# Side-chain swaps in a minibinder against an ArsR family regulator

The target is an ArsR family transcriptional regulator from Candidatus Abyssubacteria.

Target sequence: MSSTGTQNGLKEAARFFSILAEPARLRILQLLREGRRCGRELARDLNLTPATTCHHLEKLKLANLLSEQRSGKHVYYSLSDSELTRALEQSLATLGKDSSRESGITQPRNAKMESPERNTKKRGE

Starting binder: NDDFDFDEFLKEQGFSEETREQQKKLYSVFYEQLRKKMSKKRAKKVANKDMKTLTKPMKKIIERKQQ

This is the structural model for those sequences.
Amino acid sequence: MSSTGTQNGLKEAARFFSILAEPARLRILQLLREGRRCGRELARDLNLTPATTCHHLEKLKLANLLSEQRSGKHVYYSLSDSELTRALEQSLATLGKDSSRESGITQPRNAKMESPERNTKKRGE
Amino acid sequence: NDDFDFDEFLKEQGFSEETREQQKKLYSVFYEQLRKKMSKKRAKKVANKDMKTLTKPMKKIIERKQQ
């Protein structure tokens, strides 16, 4: 009595996250937040070969993160419209703000220093 | 660690409160999709592992953008 549906769900989840665990693919998603791009533009902006770029785009399509649109002789890519894609998009946007702000470096959460959970070995006074 | 706390993990990575809020939102959306396919206990375990794994490449993107 093995649950075939449960196995498929776990397999889909694992594939989705393995596709996202690649920085180049996350950078593609970040660029597509700014507007649609064709493969040639993506390869140029990311300094990747066309073959590598195509490979990443195929992976992202398998994860249902992209929409394709033909315009003239070019294929353009944009982010798909799903709850998961939107949540991912917002996470990537705030990560860009963190780089600019240095908030994790300059604001060590001094209001939370009463019990420094990082090490916790100095609690004995 | 059995009592993994995703928010504390994000704080240790040095993310701002705003970024942590969005990452937790992503976690919740992913967790809800997992819950349609598996138990609460298993969905939490999978979401914790997968979101922790995803955070490293996202952090690398931040670091590269600063260069």

Every structure and binding outcome here is a prediction from a modeled interface, not a measurement.

## Design 1: Q22K and K37L

Introducing Q22K and K37L is predicted to lower binding. Both swaps sit in the binder's second helix, one adding a positive charge and the other removing one. Neither this variant nor the starting binder docks convincingly, so contacts can't explain the drop. The starting sequence remains the current lead.

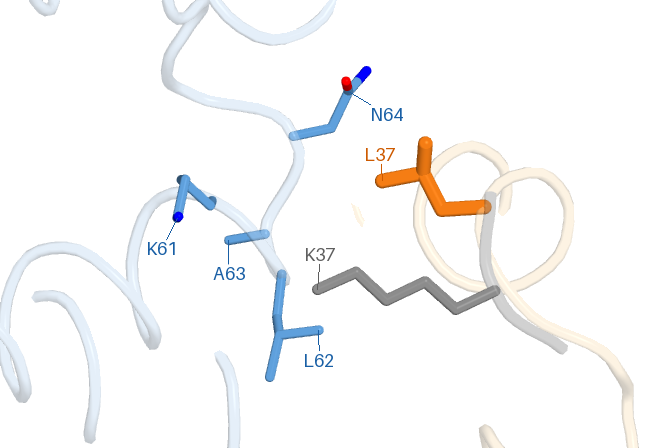
K37L near target Lys61, Leu62, Ala63 and Asn64, with the old binder laid onto the new pose; close-ups show the old side chain in gray, the new in orange and target residues in blue. Here and below, any dashes link polar atoms that lie close in one sampled model; the text counts only contacts that most of the models share.

## Design 2: T19S

With T19S, binding is expected to decrease relative to the current lead. The swap takes a methyl group off the second helix and keeps the hydroxyl. There is still no reliable pose to interpret, and Thr19 stays.

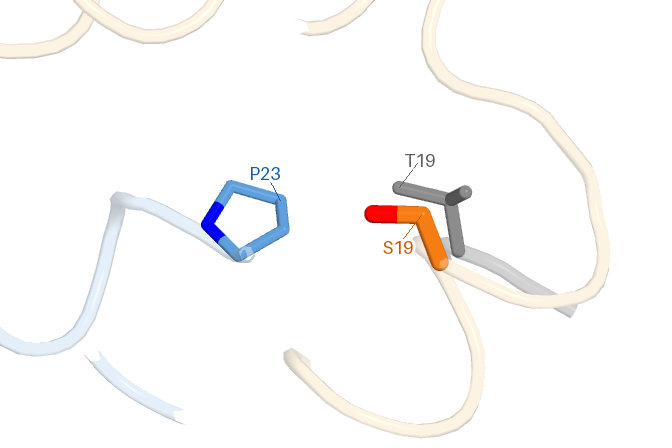
T19S near target Pro23, with the old binder laid onto the new pose.

## Design 3: E18D and I62V

So, E18D with I62V versus the current lead: the variant is predicted to bind more weakly. Each side chain loses a carbon, the acid in the second helix and the hydrophobe in the third. Docking remains uncertain, leaving the cause unknown, and both swaps are dropped.

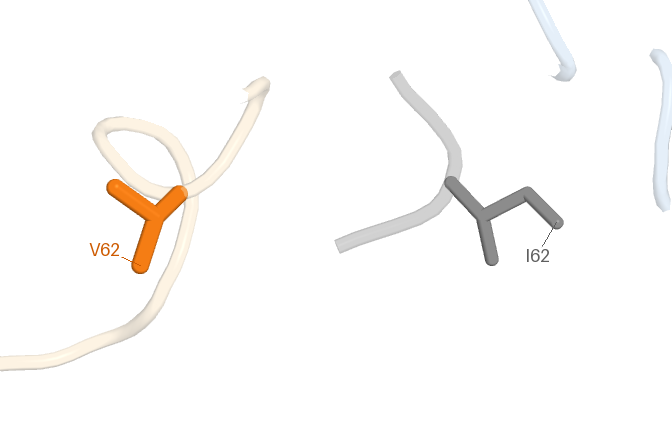
I62V, with the old binder laid onto the new pose and no target residue close enough to draw.

## Design 4: D50G and Q66N

D50G and Q66N on the binder: predicted binding goes up sharply, and a credible pose appears. Both positions are in the third helix. Gly50 just grazes the target's Phe17, while Asn66 holds no steady contact.

Removing a charged side chain beside an aromatic ring may let the helix settle against the target, but the swaps arrive together and neither can take the credit alone. This becomes the current lead.

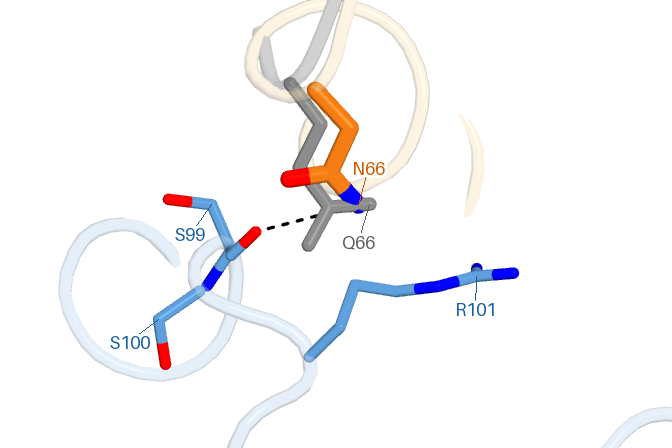
Q66N beside target Ser99, Ser100 and Arg101.

## Design 5: G50P and N66S

The predicted affinity class for G50P with N66S is severely compromised. Gly50's light touch on target Phe17 goes, along with any trustworthy pose. Proline lacks a backbone NH and tends to bend a helix, making it the likelier culprit, though Ser66 isn't tested separately. Gly50 and Asn66 stay.

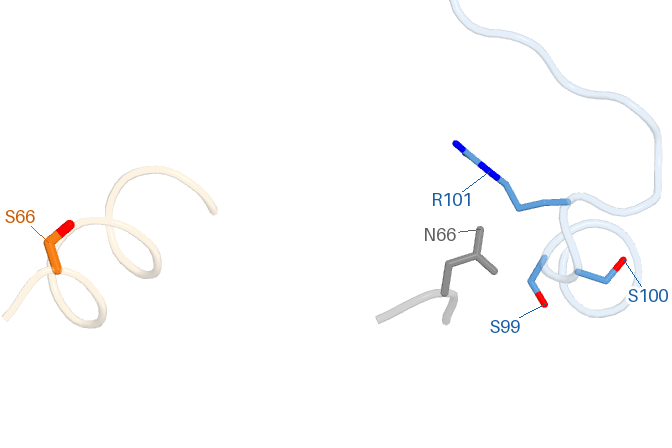
N66S near target Ser99, Ser100 and Arg101, with the variant laid onto the earlier design's pose.

## Design 6: P57T

My guess, going by the model, is that P57T strengthens binding. In the third helix, Thr57 rests on the same target residues as the proline did: Ala21, Pro23 and Leu26.

The contacts change elsewhere. Binder Leu54 now meets target Leu26, and binder Gln22 hydrogen-bonds to the backbone of target Ala87. Binder Thr19 trades a hydrogen bond to target Thr94 for packing on Leu95, while binder Val29 and Lys60 lose target Ala87 and Pro23, respectively. Restoring a backbone NH plausibly lets the helix seat better. This is the new current lead.

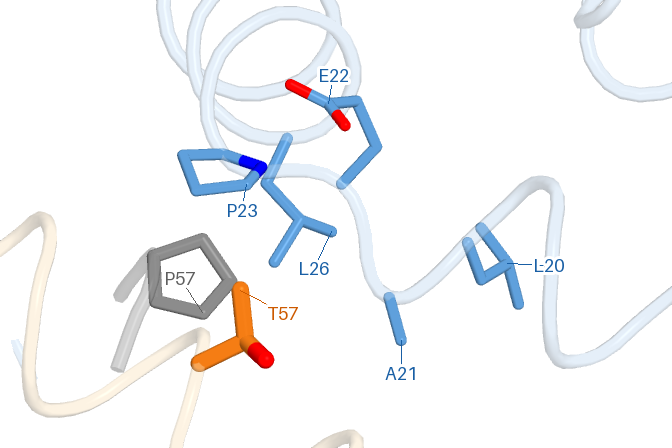
P57T with target Leu20, Ala21, Glu22, Pro23 and Leu26.

## Design 7: E18R

Introducing E18R should leave binding about intact. Binder Glu18 lies against target Thr94 and forms a salt bridge with Lys97, whereas Arg18 has no lasting contact and the binder docks differently. Reversing the charge would be expected to cost something, so the contacts don't explain the tie. Glu18 is kept.

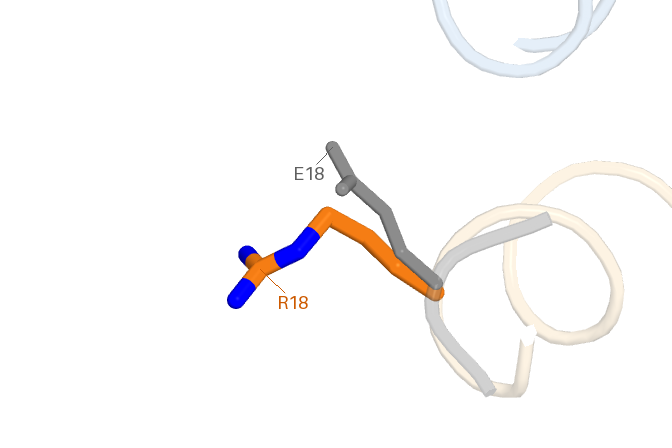
E18R, with the old binder laid onto the new pose and no target residue within drawing range.

## Design 8: F15R and T57L

Once F15R and T57L go in, binding is expected to fall far below the current lead. Phe15, in a binder loop, covers target Leu95, but Arg15 ends up on target Leu10 in a different pose. Binder residue 57 leaves the target's Ala21, Pro23 and Leu26 for Ala87.

Putting a charge on a hydrophobic contact could upset the fit, as could extra bulk at 57. Neither swap is carried forward.

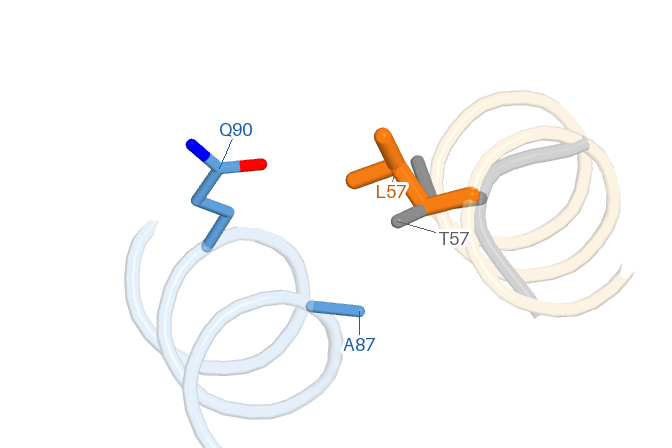
T57L near target Ala87 and Gln90, with the old binder laid onto the new pose.

## Design 9: F30M and T57A

So, F30M with T57A against the current lead: they are predicted to bind about equally. In the second helix, Met30 covers target Phe16, Phe17 and Leu84 as Phe30 does, suggesting that a flexible hydrophobe can stand in for the ring.

Binder Ala57 reaches only target Ala21, giving up Pro23 and Leu26. Binder Gln33 also leaves target Leu84, and binder Asn66 loses the hydrogen bond it makes to target Ser99 in the current lead. These contacts seem to be worth little, and the lead is unchanged.

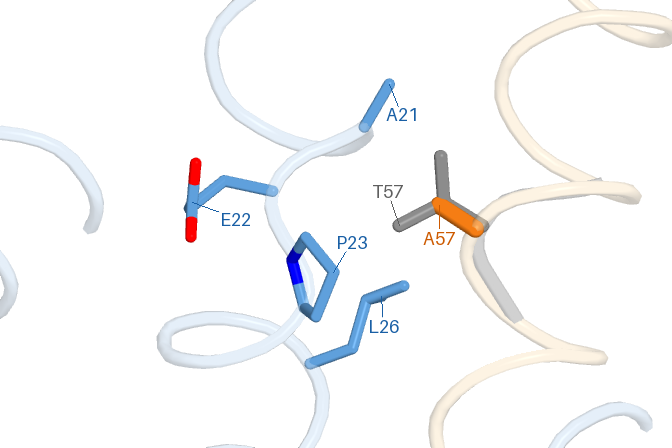
T57A with target Ala21, Glu22, Pro23 and Leu26.

## Design 10: L54R and I61L

L54R and I61L on the binder: computed binding is far down. Leu54 sits on target Leu20 and Leu26, and Arg54 keeps only Leu20. Ile61 spans target Pro23, Leu26 and Arg27, while Leu61 merely brushes Pro23.

The second helix loosens too, with Gln22 losing its bond to the target's Ala87 backbone and Phe30 and Gln33 leaving target Leu84. A charge among leucines is probably costly, though the altered branching at 61 may contribute. Both swaps are discarded.

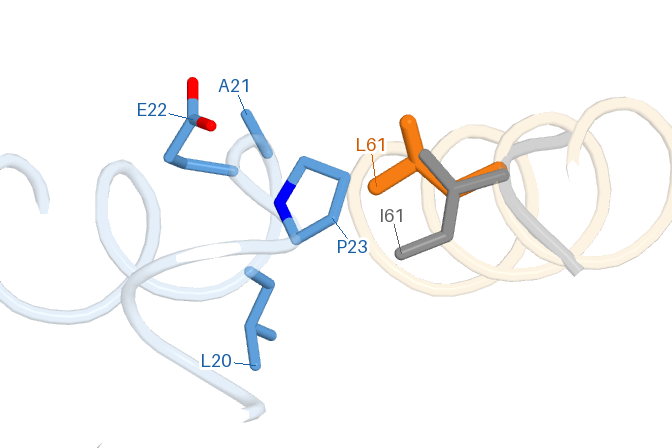
I61L near target Leu20, Ala21, Glu22 and Pro23, with the old binder laid onto the new pose.

## Design 11: T57N and N66K

The expected affinity class for T57N with N66K is essentially unaltered. Binder Asn57 only skims target Leu20, Ala21 and Leu26, a looser fit than threonine's, and binder Lys66 gives up the hydrogen bond to target Ser99. As in Design 9, neither close packing at 57 nor that bond looks essential. The current lead holds.

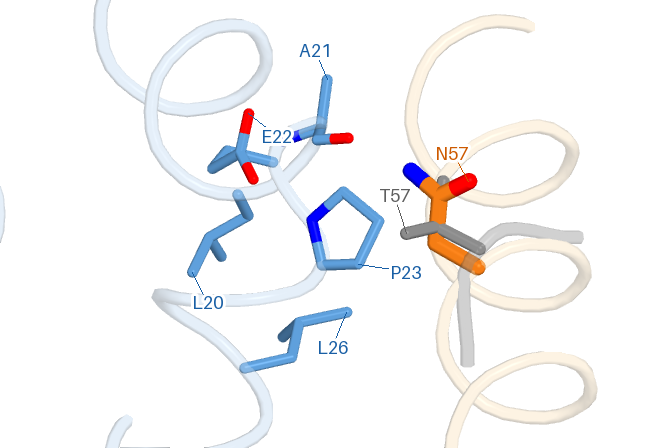
T57N with target Leu20, Ala21, Glu22, Pro23 and Leu26.

## Design 12: G50N and T57A

My guess from the prediction is that G50N with T57A weakens binding. The pose changes, taking binder residue 50 from the edge of target Phe17 to hydrogen bonds with Ser91 and Thr94. Binder Ala57 leaves its usual patch and lightly touches target Leu84 and Ala87.

Since Ala57 is tolerated in Design 9, suspicion falls on Asn50, which may not fit where glycine does. Both swaps are dropped.

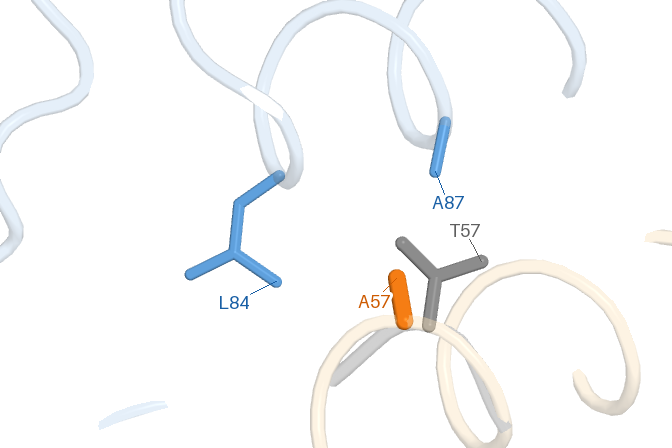
T57A near target Leu84 and Ala87, with the old binder laid onto the new pose.

## Design 13: V29I and K65Q

Introducing V29I and K65Q is predicted to raise binding. Binder Ile29 keeps valine's contacts with target Glu83 and Leu84 and brings an extra carbon to them. Late in the third helix, Lys65 only grazes target Gln30, but Gln65 hydrogen-bonds to it, a natural pairing of two amides.

Binder Gln33 loses target Leu84, and binder Ile61 loses target Arg27. Fuller packing, the new bond or both could account for the gain. The pair goes into the current lead.

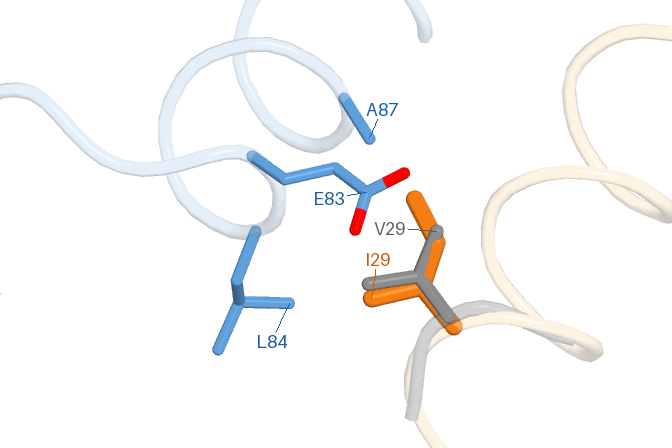
V29I against target Glu83, Leu84 and Ala87.

## Design 14: T19S and Q23L

With T19S and Q23L in place, binding is expected to stay roughly level. Binder Ser19 keeps threonine's hydrogen bond to target Asp98, but loses both the bond to the Thr94 backbone and the packing on Leu95. Binder Leu23 exchanges glutamine's bond to target Ser91 for contact with that same Leu95.

The leucine may be making up for the missing methyl, which would fit the predicted drop for T19S alone in Design 2, although that design has no reliable pose. Neither swap is kept.

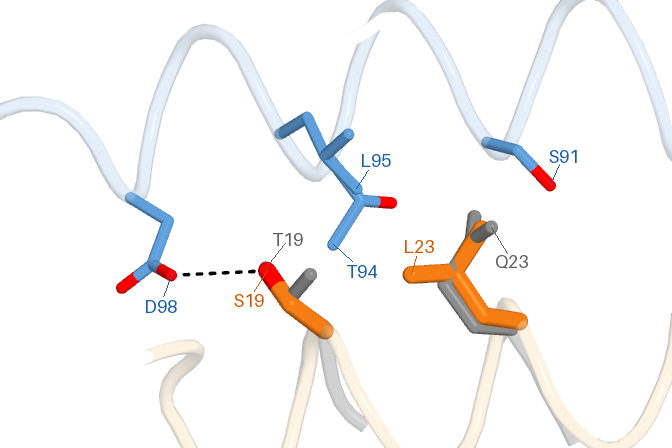
T19S and Q23L with target Ser91, Thr94, Leu95 and Asp98.

## Design 15: F15V

So, F15V versus the current lead: the variant is predicted to bind much more weakly. The binder's loop loses its hold on target Leu95, and in the changed pose Val15 hardly reaches target Leu10.

This single swap shows what Design 8 cannot: replacing Phe15 is enough to upset the modeled complex. Valine is hydrophobic too, so the ring's size and reach probably matter. Phe15 stays.

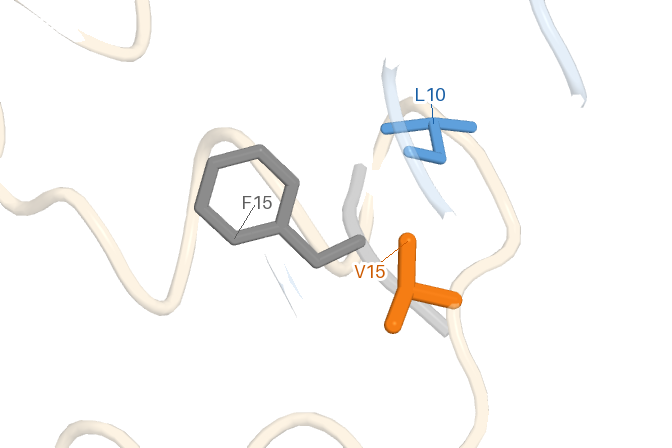
F15V near target Leu10, with the old binder laid onto the new pose.

## Design 16: Q22N

Q22N on the binder: modeled binding is down. Gln22 lies along target Gln90, Ser91 and Thr94, hydrogen-bonding to Ser91 and the backbone of Ala87. Asn22 retains the Gln90 contact but bonds to Thr94 instead. The amide is the same, so the missing methylene likely leaves it short of its former partners. Gln22 is retained.

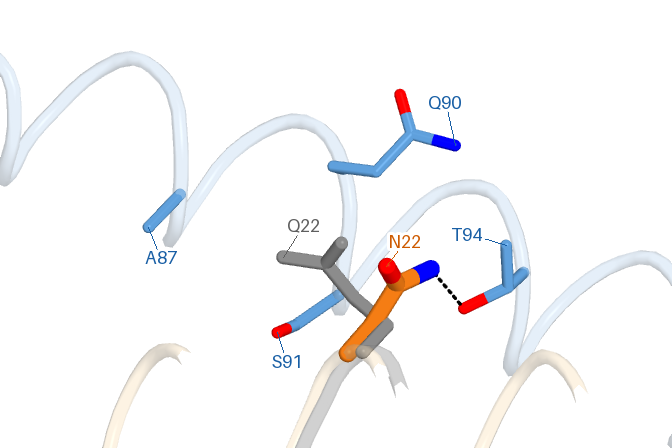
Q22N with target Ala87, Gln90, Ser91 and Thr94.

## Design 17: L26F and L54F

The predicted affinity class for L26F with L54F is heavily compromised, even though both rings touch more of the target. Binder residue 26 adds target Phe16, Leu84 and Ser91 to Ala87 and Leu88. Binder residue 54 adds target Leu88, Ser91, Leu92 and Leu95 to Leu20 and Leu26.

The pose shifts, however. Binder Thr19 and Gln22 lose their bonds to the target backbone, and binder Glu18 leaves target Thr94. New contacts from binder Thr19 to target Thr94 and binder Gln23 to target Ser91 apparently don't compensate. One or both rings may wedge the helices out of place, and the leucines stay.

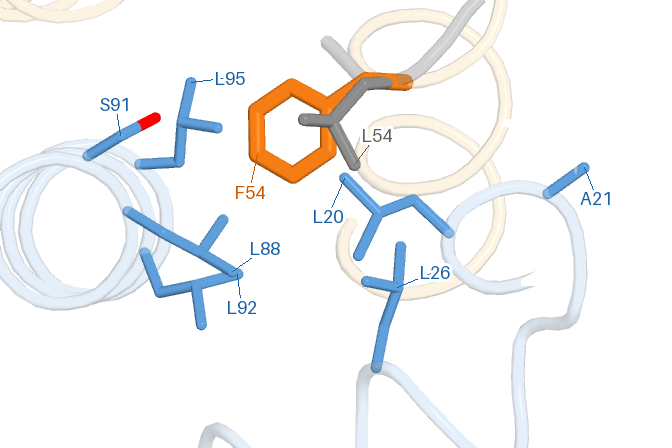
L54F among target Leu20, Ala21, Leu26, Leu88, Ser91, Leu92 and Leu95.

## Design 18: R42L and I61V

My guess, on the computed result, is that R42L with I61V leaves binding about unchanged. In the third helix, Arg42 has no stable partner, whereas Leu42 reaches target Leu10. Val61 keeps isoleucine's contacts with target Pro23 and Leu26, perhaps because it branches the same way. Binder Met58 gains target Leu26 as binder Phe30 loses target Leu20. The swaps are not adopted.

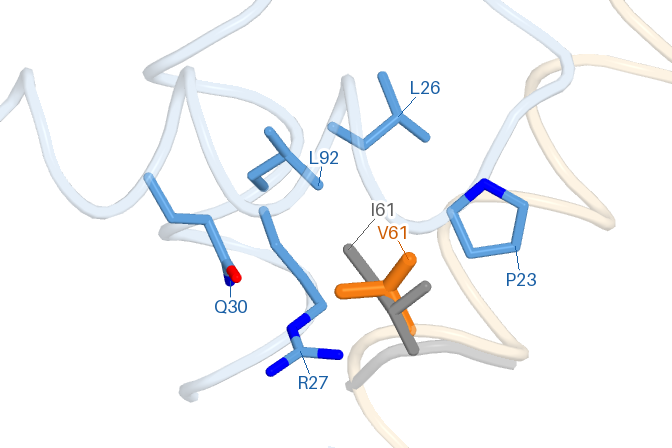
I61V with target Pro23, Leu26, Arg27, Gln30 and Leu92.

## The final binder

The best overall is Design 13, carrying V29I, D50G, P57T, K65Q and Q66N. It is predicted to bind far better than the start, with a confidently modeled interface.

Final sequence: NDDFDFDEFLKEQGFSEETREQQKKLYSIFYEQLRKKMSKKRAKKVANKGMKTLTKTMKKIIERQNQ

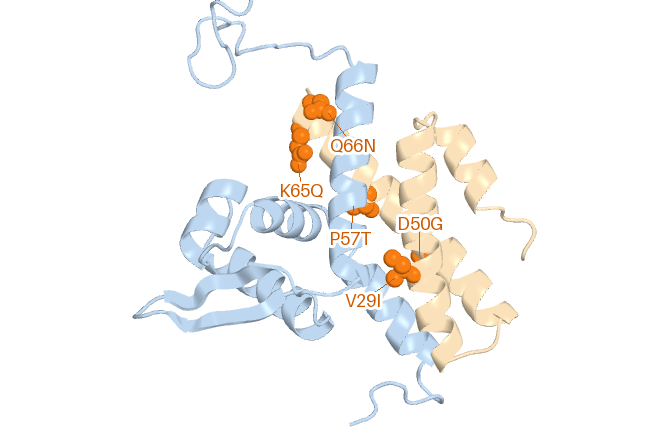
The final complex, with the target in pale blue, the binder in pale orange and side chains that differ from the start as orange spheres.

## What this target wants

The predictions favor hydrophobic side chains of well-matched size. The clearest case is binder Phe15 on target Leu95. Along the binder's second helix, Leu26 covers target Ala87 and Leu88, Ile29 meets target Glu83 and Leu84, and Phe or Met at 30 covers target Phe16, Phe17 and Leu84. On the third, Leu54 and Ile or Val at 61 share target Leu26. Binder Met58 and Ile62 also pack around target Leu95, though neither is tested alone.

Polar groups do best where they can reach their partners: binder Gln22 to target Ala87 and Ser91, binder Thr19 to target Thr94 and Asp98, and binder Gln65 to target Gln30. The models favor glycine at binder position 50 and threonine over proline at 57, where alanine and asparagine also appear tolerable. Binder positions 18, 42 and 66 look more forgiving.

The predictions argue against shrinking binder Phe15 or Gln22 and against proline within the third helix. On the evidence of paired swaps, they also disfavor arginine at 15 or 54 and enlarging both 26 and 54 to phenylalanine. Touching more of this target is little help if it displaces the rest of the interface.